Our target is a putative pterin-4-alpha-carbinolamine dehydratase from Verrucomicrobiaceae: MAELLEESKVAEHLATLPEWSREGAEIVRVYKFSSYMAGIDFVSQVAHVAEEANHHPDMLVGWRKVTVRLSTHSKGGLTKLDFALAKKVDGLVG

Our starting binder is an antibody Fv: VH: EVQLVQSGAEVKKPGSSVKVSCKASGGTFRRSSFSWVRQAPGQGLEWMGGINPSFDKTNYAQKFQGRVTITADESTSTAYMELSSLRSEDTAVYYCARMLLKPISVYSWGQGTLVTVSS VL: NFMLTQPHSVSESPGKTVTISCTRSSGSIGDYFVYWYQQRPGSAPTTVIYRSNKRPSGVPDRFSGSIDSSSNSASLTISGLKTEDEADYYCQSYDGSLNQRVFGGGTKLTVL

Here is the predicted structure of the unmutated complex.
Amino acid sequence: MAELLEESKVAEHLATLPEWSREGAEIVRVYKFSSYMAGIDFVSQVAHVAEEANHHPDMLVGWRKVTVRLSTHSKGGLTKLDFALAKKVDGLVG
Amino acid sequence: EVQLVQSGAEVKKPGSSVKVSCKASGGTFRRSSFSWVRQAPGQGLEWMGGINPSFDKTNYAQKFQGRVTITADESTSTAYMELSSLRSEDTAVYYCARMLLKPISVYSWGQGTLVTVSS
Amino acid sequence: NFMLTQPHSVSESPGKTVTISCTRSSGSIGDYFVYWYQQRPGSAPTTVIYRSNKRPSGVPDRFSGSIDSSSNSASLTISGLKTEDEADYYCQSYDGSLNQRVFGGGTKLTVL
Repeated sequence: MAELLEESKVAEHLATLPEWSREGAEIVRVYKFSSYMAGIDFVSQVAHVAEEANHHPDMLVGWRKVTVRLSTHSKGGLTKLDFALAKKVDGLVG
Repeated sequence: EVQLVQSGAEVKKPGSSVKVSCKASGGTFRRSSFSWVRQAPGQGLEWMGGINPSFDKTNYAQKFQGRVTITADESTSTAYMELSSLRSEDTAVYYCARMLLKPISVYSWGQGTLVTVSS
Repeated sequence: NFMLTQPHSVSESPGKTVTISCTRSSGSIGDYFVYWYQQRPGSAPTTVIYRSNKRPSGVPDRFSGSIDSSSNSASLTISGLKTEDEADYYCQSYDGSLNQRVFGGGTKLTVL
């Protein structure tokens, strides 16, 4: 069972994710792409990873960018699951 | 089925540069990322850098920063790695490896290019 | 900024099971996917495991990958060992802080 992280632990996890930022109860990253369809491909990859982890981000598809937002809504904040998924999503772009 | 065909072996003098090509066939070039990995004789695999054209992103291993340039040409479906200021220690087989951006990512490897640096 | 440590060599008889470990020196092994590559002498590497535990098409199901958080390691397991499995095996993971890929030192598998 994932539990809400204390603020010191949130800061510790976030320090390992330099492209992500904290926005209230969420962590957020905007990914930019060379084409719109590259963003769609990325969303599809993230969806498969998320489904396998049974933990799902909110994603906003814009023109050649995708905004990924992670939170554990059932807990009203951030858990280790949010940071674990963020790291795996970052690995998809490298 | 994705295939990667690399340019032929090269013999270079110290201080010169080499540019290795990697032509991709059978797949969507613009939806691929490419890594360059070298292997010195009798040694293991060493990551040099990579390019992801979908994200306009190029990354280099710190050891090679400043000497390596990785590029991609979508019109010819070819990725390139150029290594400058060659030394004898750069003698190795240079591999390109490609990962498609489809929902399931799998690396494909080129056949390798032997670069020999000798005076 | 981390190392992946593999045993230099392992050996086992045909039909048996071998496990090759890949231990991460810092950070959690489970944070990023692990990939496994097979390289036969004189040949380019090929992928036998992607995303830690998945097989590409054409790779026999006797190859499997796993993650062990307690030892901070990944493992490649080959059951029903065959002589054609004799090769070098490399693990690879990702350093998100430096945006770099890191290879293990490699393991020579001998099938006796």

I call the heavy chain HC and the light chain LC, and number each sequentially. Residues with neither label belong to the target.

The site is mostly helical. One stretch runs from Met37 to Glu52 and includes Asp41, while another presents Lys87, Lys88 and Val93. Beside them lies a loop carrying Phe33 and Ser34. Every structure and outcome here comes from computational prediction, and none from an experiment.

## Variant 1

We begin with HC Lys57 to Trp in CDR-H2 and LC Phe33 to Val in CDR-L1. The lysine only grazes Val93, while the phenylalanine rests against Val49 and Lys88.

The pair is predicted to be severely damaging. No reliable pose emerges, so we have no new contacts to explain why, and we keep the starting design.

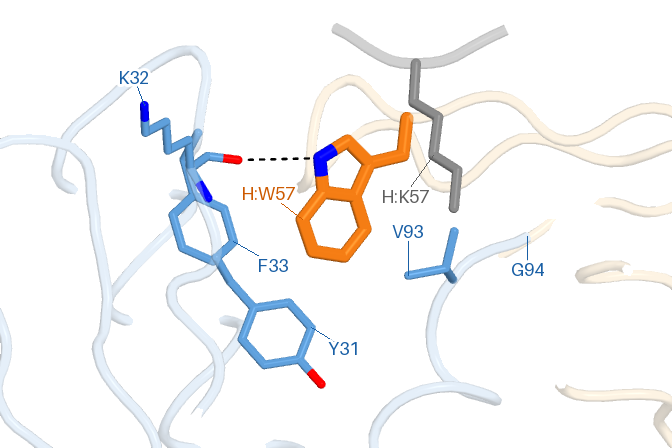
HC Lys57 to Trp near target Phe33 and Val93, with the old side chain gray, the new one orange and target residues blue. Only one of the repeated predictions is pictured each time, with dashes for its possible hydrogen bonds; the text follows the consensus of the predictions, so the two can differ.

## Variant 2

Next is LC Asn99 to Lys, in CDR-L3. The asparagine has no consistent partner on the target.

Predicted affinity increases. The lysine forms a salt bridge with Glu19, so the gain probably comes from giving an idle position a complementary charge. We carry this edit forward.

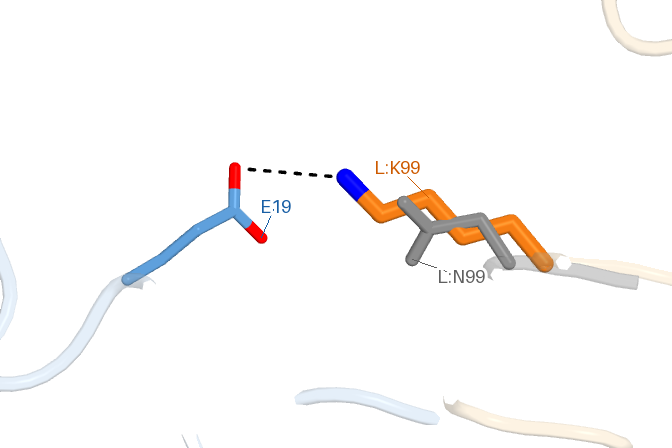
LC Asn99 to Lys, with target Glu19.

## Variant 3

Now take LC Asn53 to His, in CDR-L2, where the asparagine just brushes Glu52.

The edit is predicted to be tolerated, with no gain. Histidine makes the same glancing contact, which suggests that neither side chain contributes much. We keep the asparagine.

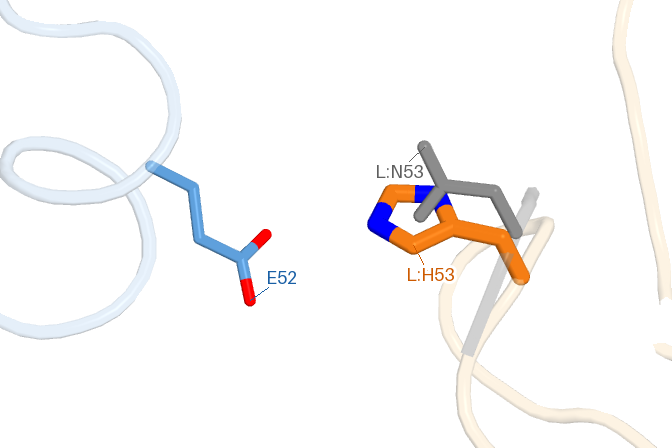
LC Asn53 to His, beside target Glu52.

## Variant 4

Here HC Pro53 to Leu, in CDR-H2, joins HC Leu101 to Met, in CDR-H3. The proline's backbone hydrogen-bonds to Ser34, and HC Leu101 hardly reaches Asp41 and Gln45.

This variant comes out far ahead in the prediction. The Ser34 bond persists and methionine settles against Asp41, although hydrogen bonds from HC Ser105 to Gln45 and LC Arg101 to Gly91 disappear. Flexible methionine may fit the helix better, and replacing proline may relax CDR-H2, but we cannot divide the credit. Both edits enter the best design so far.

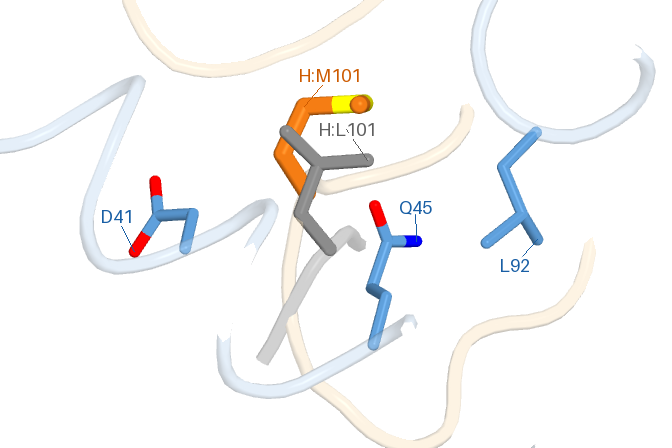
HC Leu101 to Met, with target Asp41, Gln45 and Leu92.

## Variant 5

Consider HC Arg31 to Met, in CDR-H1, with HC Met101 to Tyr. The arginine lies against Met37 and forms a salt bridge with Asp41, which HC Met101 also touches.

Predicted affinity decreases. HC Met31 contacts Met37 and Asp41, and the tyrosine contacts Asp41 and Gln45. The salt bridge is gone, however, and neutral packing may be a poor substitute. We keep neither edit.

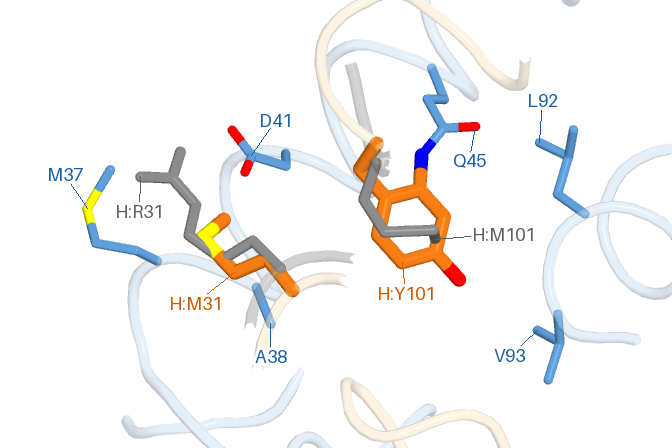
HC Arg31 to Met and HC Met101 to Tyr, around target Met37, Asp41 and Gln45.

## Variant 6

This time HC Arg31 to Tyr accompanies HC Phe55 to Leu. The arginine engages Met37 and Asp41, while the CDR-H2 phenylalanine sits among the target's Tyr31, Phe33, Phe42 and Val93.

The pair comes out behind in the prediction and is dropped. Tyrosine touches Met37 and Ala38, and leucine retains only Phe33 and Val93. The lost salt bridge is again a plausible cause, though it is not isolated.

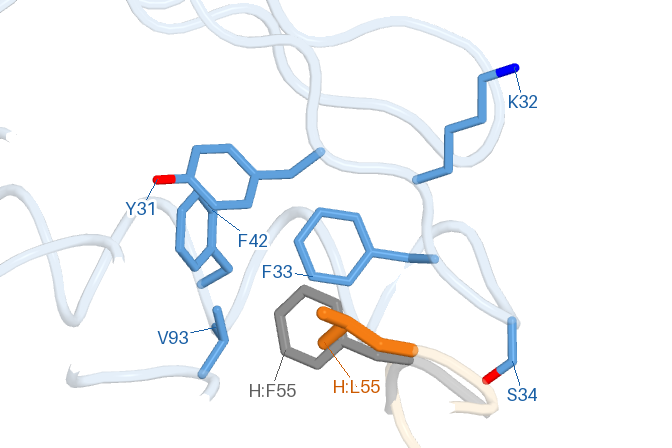
HC Phe55 to Leu, among target Tyr31, Phe33, Phe42 and Val93.

## Variant 7

We turn to HC Ile104 to Leu and LC Arg101 to Thr, both in CDR3 loops. The isoleucine has no lasting target contact, and the arginine hydrogen-bonds to the Gly94 backbone.

Predicted affinity holds about level. Leucine reaches His48 and HC Pro103 meets Gln45, but threonine leaves Gly94, and CDR-H3 gives up other contacts with Asp41 and Gln45. Gains and losses may cancel, and the best design so far stands.

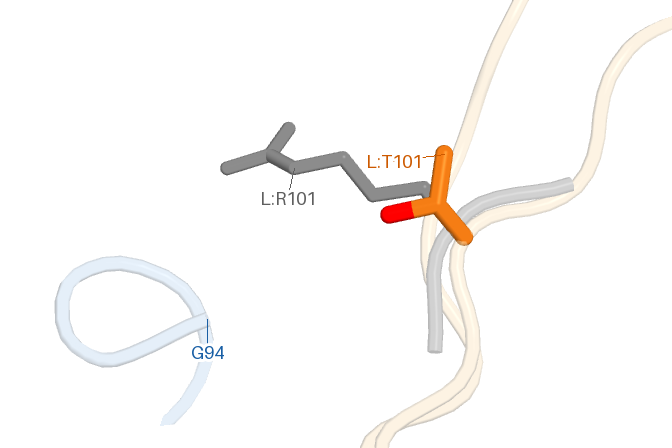
LC Arg101 to Thr, with target Gly94.

## Variant 8

What about HC Arg31 to Lys with HC Asp56 to Gly? The arginine contacts Met37 and Asp41, and the aspartate, in CDR-H2, leans on Ser34.

Predicted affinity decreases sharply, and both edits are dropped. Lysine preserves the Asp41 salt bridge but loses Met37, while glycine loses Serine's company at target position 34. Extra packing by HC Met101 does not compensate. Perhaps charge alone cannot replace arginine, or glycine makes the loop too flexible.

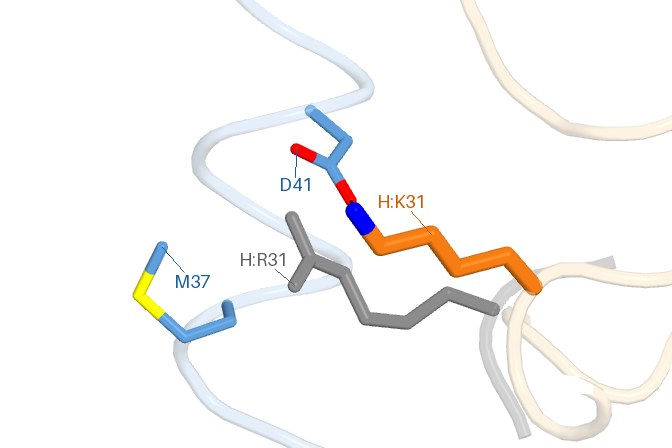
HC Arg31 to Lys, with target Met37 and Asp41.

## Variant 9

Both HC Leu53 to Tyr and HC Asp56 to Ser concern Ser34. The leucine bonds to it through the backbone, and the aspartate rests against it.

Together they are predicted to be damaging. Tyrosine keeps the backbone bond, but the new serine scarcely reaches Ser34, and neighbouring HC Ser54 loses a hydrogen bond to it. That suggests a less favorable seating of CDR-H2, and neither edit stays.

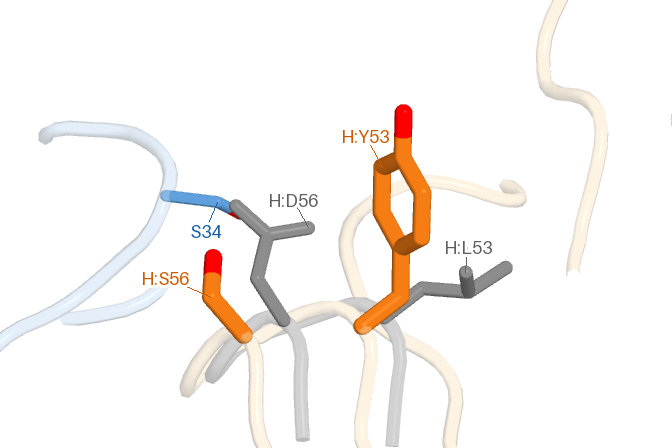
HC Leu53 to Tyr and HC Asp56 to Ser, beside target Ser34.

## Variant 10

Now we see HC Leu53 to Val alone. The leucine's contact, remember, is a backbone hydrogen bond to Ser34.

Valine comes out behind in the prediction. The bond survives, so the contacts do not explain this. Branching next to the backbone might suit the loop less well. Leucine stays.

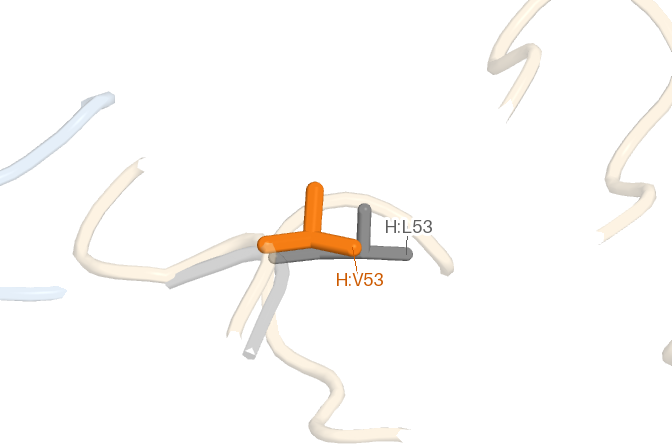
HC Leu53 to Val, with no target residue near enough to draw.

## Variant 11

This variant combines HC Ser54 to Thr with HC Met101 to Asp. The serine hydrogen-bonds to Ser34, including backbone to backbone, and the methionine lies against Asp41.

The combination falls far behind in the prediction. Threonine keeps the backbone pairing and touches Phe33 and Ala38, but loses the other Ser34 bond. Aspartate hydrogen-bonds to Gln45, yet puts a negative charge beside Asp41. Repulsion is a likely contributor, and we discard both edits.

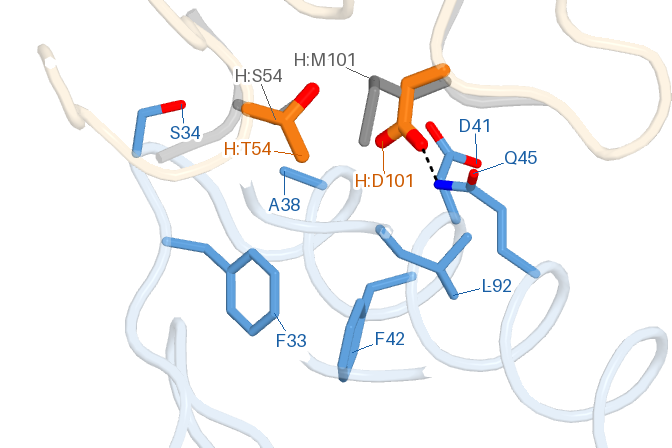
HC Ser54 to Thr and HC Met101 to Asp, with target Ser34, Asp41 and Gln45.

## Variant 12

Next come HC Arg30 to Tyr, in CDR-H1, and LC Phe33 to Leu. The arginine skims Ser34, and the phenylalanine covers Val49 and Lys88.

These edits are predicted to be tolerated, without improvement. Tyrosine picks up Ser35, leucine keeps Lys88 but loses Val49, and LC Asp31 gains Ala84. The new packing may offset the loss. The best design so far is unchanged.

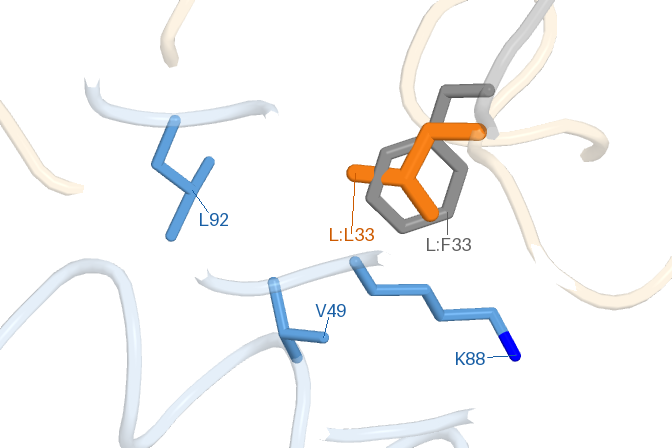
LC Phe33 to Leu, with target Val49, Lys88 and Leu92.

## Variant 13

Back in CDR-H2, we have HC Leu53 to Arg and HC Phe55 to Ser. The leucine's backbone bonds to Ser34, and the phenylalanine contacts the target's Tyr31, Phe33, Phe42 and Val93.

Predicted affinity is essentially unchanged, so neither edit is adopted. Arginine keeps the backbone bond, serine only grazes Lys32, Phe33 and Ser34, and HC Ser105 regains its bond to Gln45. The aromatic ring seems less important than its contacts suggest, unless the other changes compensate.

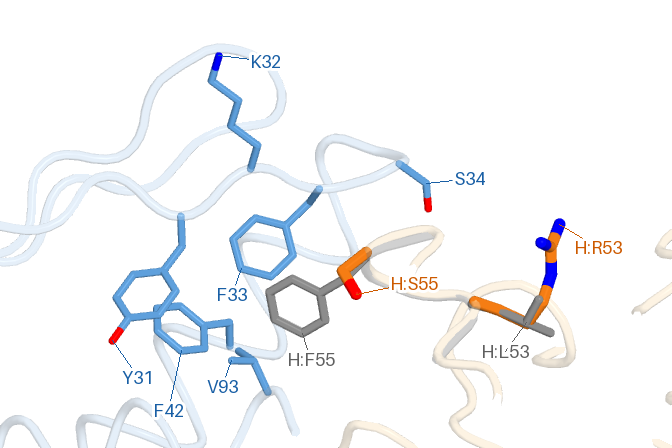
HC Leu53 to Arg and HC Phe55 to Ser, near target Phe33, Ser34 and Val93.

## Variant 14

Take LC Tyr94 to Val, in CDR-L3. The tyrosine lies over Gly91 and Gly94.

This edit is predicted to be damaging. Valine makes no stable contact, and LC Tyr32 also loses its packing against Lys87. Glycines leave backbone exposed for a broad ring to cover, and valine is probably too short to reach it. We keep the tyrosine.

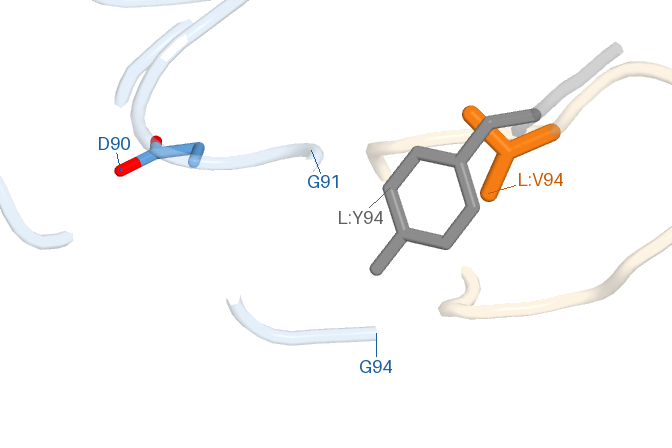
LC Tyr94 to Val, with target Asp90, Gly91 and Gly94.

## Variant 15

HC Arg31 to Lys returns, now with HC Asp56 to Ile. The arginine meets Met37 and Asp41, and the aspartate meets Ser34.

The variant comes out behind in the prediction and is set aside. Lysine again keeps the salt bridge and loses Met37, while isoleucine preserves the Ser34 contact. The setback is smaller than with glycine, which suggests that a side chain at HC position 56 helps through packing or loop stiffness.

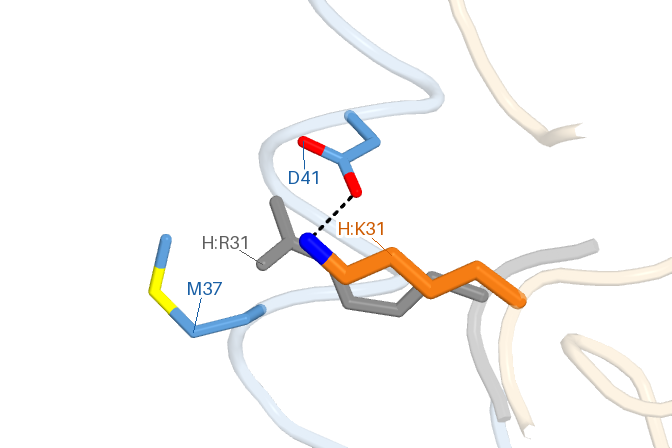
HC Arg31 to Lys, beside target Met37 and Asp41.

## Variant 16

Now pair HC Phe55 to Val with HC Lys102 to Leu. The phenylalanine occupies the hydrophobic patch around target Phe33 and Val93, and the CDR-H3 lysine's backbone hydrogen-bonds to Gln45.

The pair is predicted to be advantageous. Valine retains Phe33 and Val93, and leucine fits against Asp41 and Ser44. HC Met101 gains Phe42 and a backbone bond to Gln45, and HC Arg31 gains Ala38, although HC Pro103 leaves His48. Closer seating of CDR-H3 may explain the gain, but neither edit is tested alone. We carry both forward.

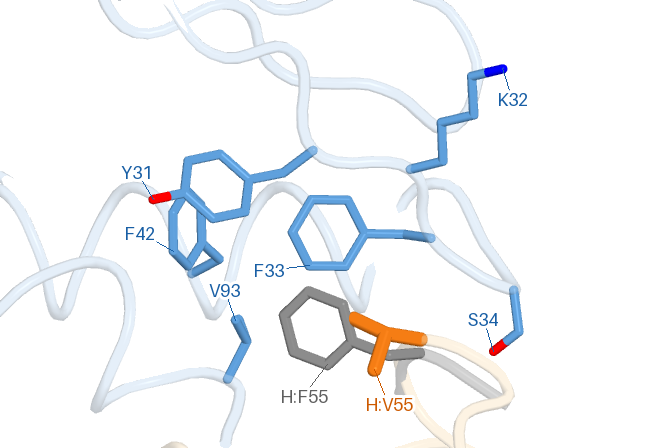
HC Phe55 to Val, among target Tyr31, Phe33, Phe42 and Val93.

## Variant 17

Here we have HC Asn52 to Val, in CDR-H2, and LC Asp31 to Val, in CDR-L1. The asparagine hydrogen-bonds to the Val93 backbone, and the aspartate forms a salt bridge with Lys87.

Predicted affinity decreases. The valines still touch those partners, and LC Val31 adds a backbone bond to Lys88. But the original polar interactions vanish, as does the salt bridge from LC Arg51 to Glu52. Packing probably cannot repay those losses, and neither edit stays.

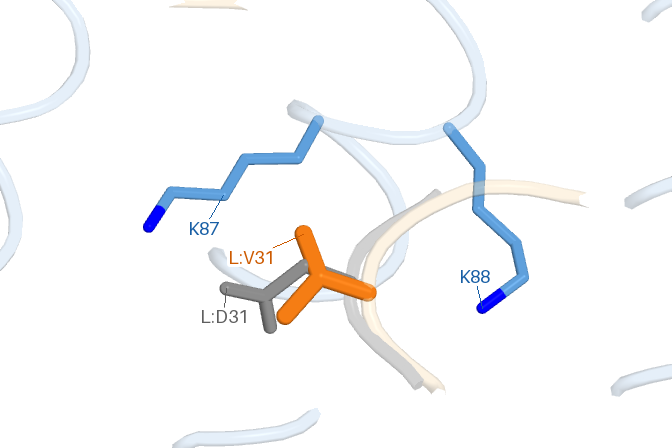
LC Asp31 to Val, with target Lys87 and Lys88.

## Variant 18

Consider HC Leu53 to Asn with LC Gly30 to Ser. Both original residues hydrogen-bond through their backbones, the leucine to Ser34 and the CDR-L1 glycine to Lys88.

In the prediction, this pair comes out behind. Asparagine keeps its bond and HC Ser105 gains one to Gln45, but LC Ser30 only brushes Lys88. Glycine may allow a backbone shape that serine disfavors, though losing leucine could also matter. Both edits are dropped.

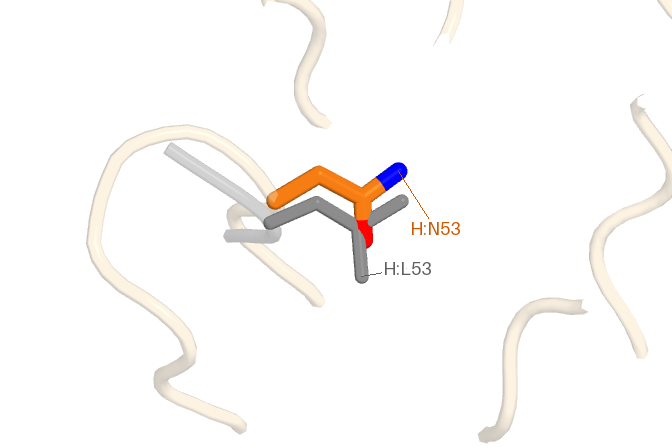
HC Leu53 to Asn, with no target residue close enough to show.

## What the predictions favor

The best design overall is variant 16: VH: EVQLVQSGAEVKKPGSSVKVSCKASGGTFRRSSFSWVRQAPGQGLEWMGGINLSVDKTNYAQKFQGRVTITADESTSTAYMELSSLRSEDTAVYYCARMLMLPISVYSWGQGTLVTVSS VL: NFMLTQPHSVSESPGKTVTISCTRSSGSIGDYFVYWYQQRPGSAPTTVIYRSNKRPSGVPDRFSGSIDSSSNSASLTISGLKTEDEADYYCQSYDGSLKQRVFGGGTKLTVL

It carries HC Pro53 to Leu, HC Phe55 to Val, HC Leu101 to Met, HC Lys102 to Leu and LC Asn99 to Lys. It comes out far ahead of the start in the prediction, with a confidently modelled interface.

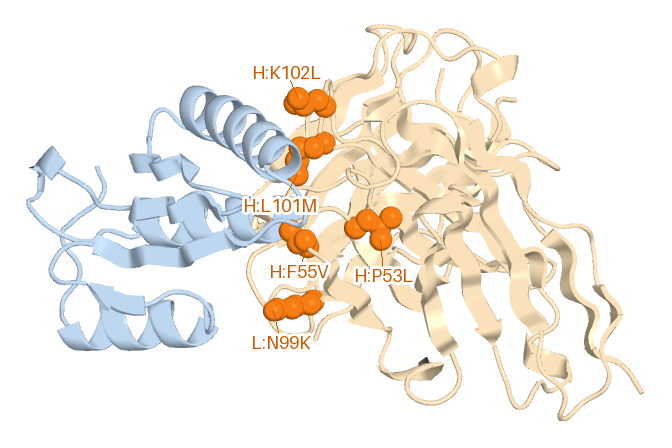
The final complex, with the target pale blue, the binder pale orange and side chains that differ from the start as orange spheres.

So what does this target want? The predictions favor complementary charges: HC Arg31 at Asp41, LC Asp31 at Lys87, and LC Lys99 at Glu19, the only gain traced to a single edit. LC Arg51 and LC Lys54 also pair with Glu52, though neither is varied.

For packing, they favor methionine and leucine at HC positions 101 and 102 against the Asp41 helix, and the ring of LC Tyr94 over the target's glycines. CDR-H2 supplies hydrogen bonds, from HC Asn52 to Val93 and from HC Leu53 and HC Ser54 to Ser34, while HC position 55 can do without an aromatic ring.

The clearest things to avoid are valine at HC position 53 or LC position 94, each predicted to be damaging alone. Paired edits also argue, less directly, against replacing HC Arg31 or LC Gly30, putting glycine at HC position 56, or placing an acid at HC position 101, beside the target's Asp41.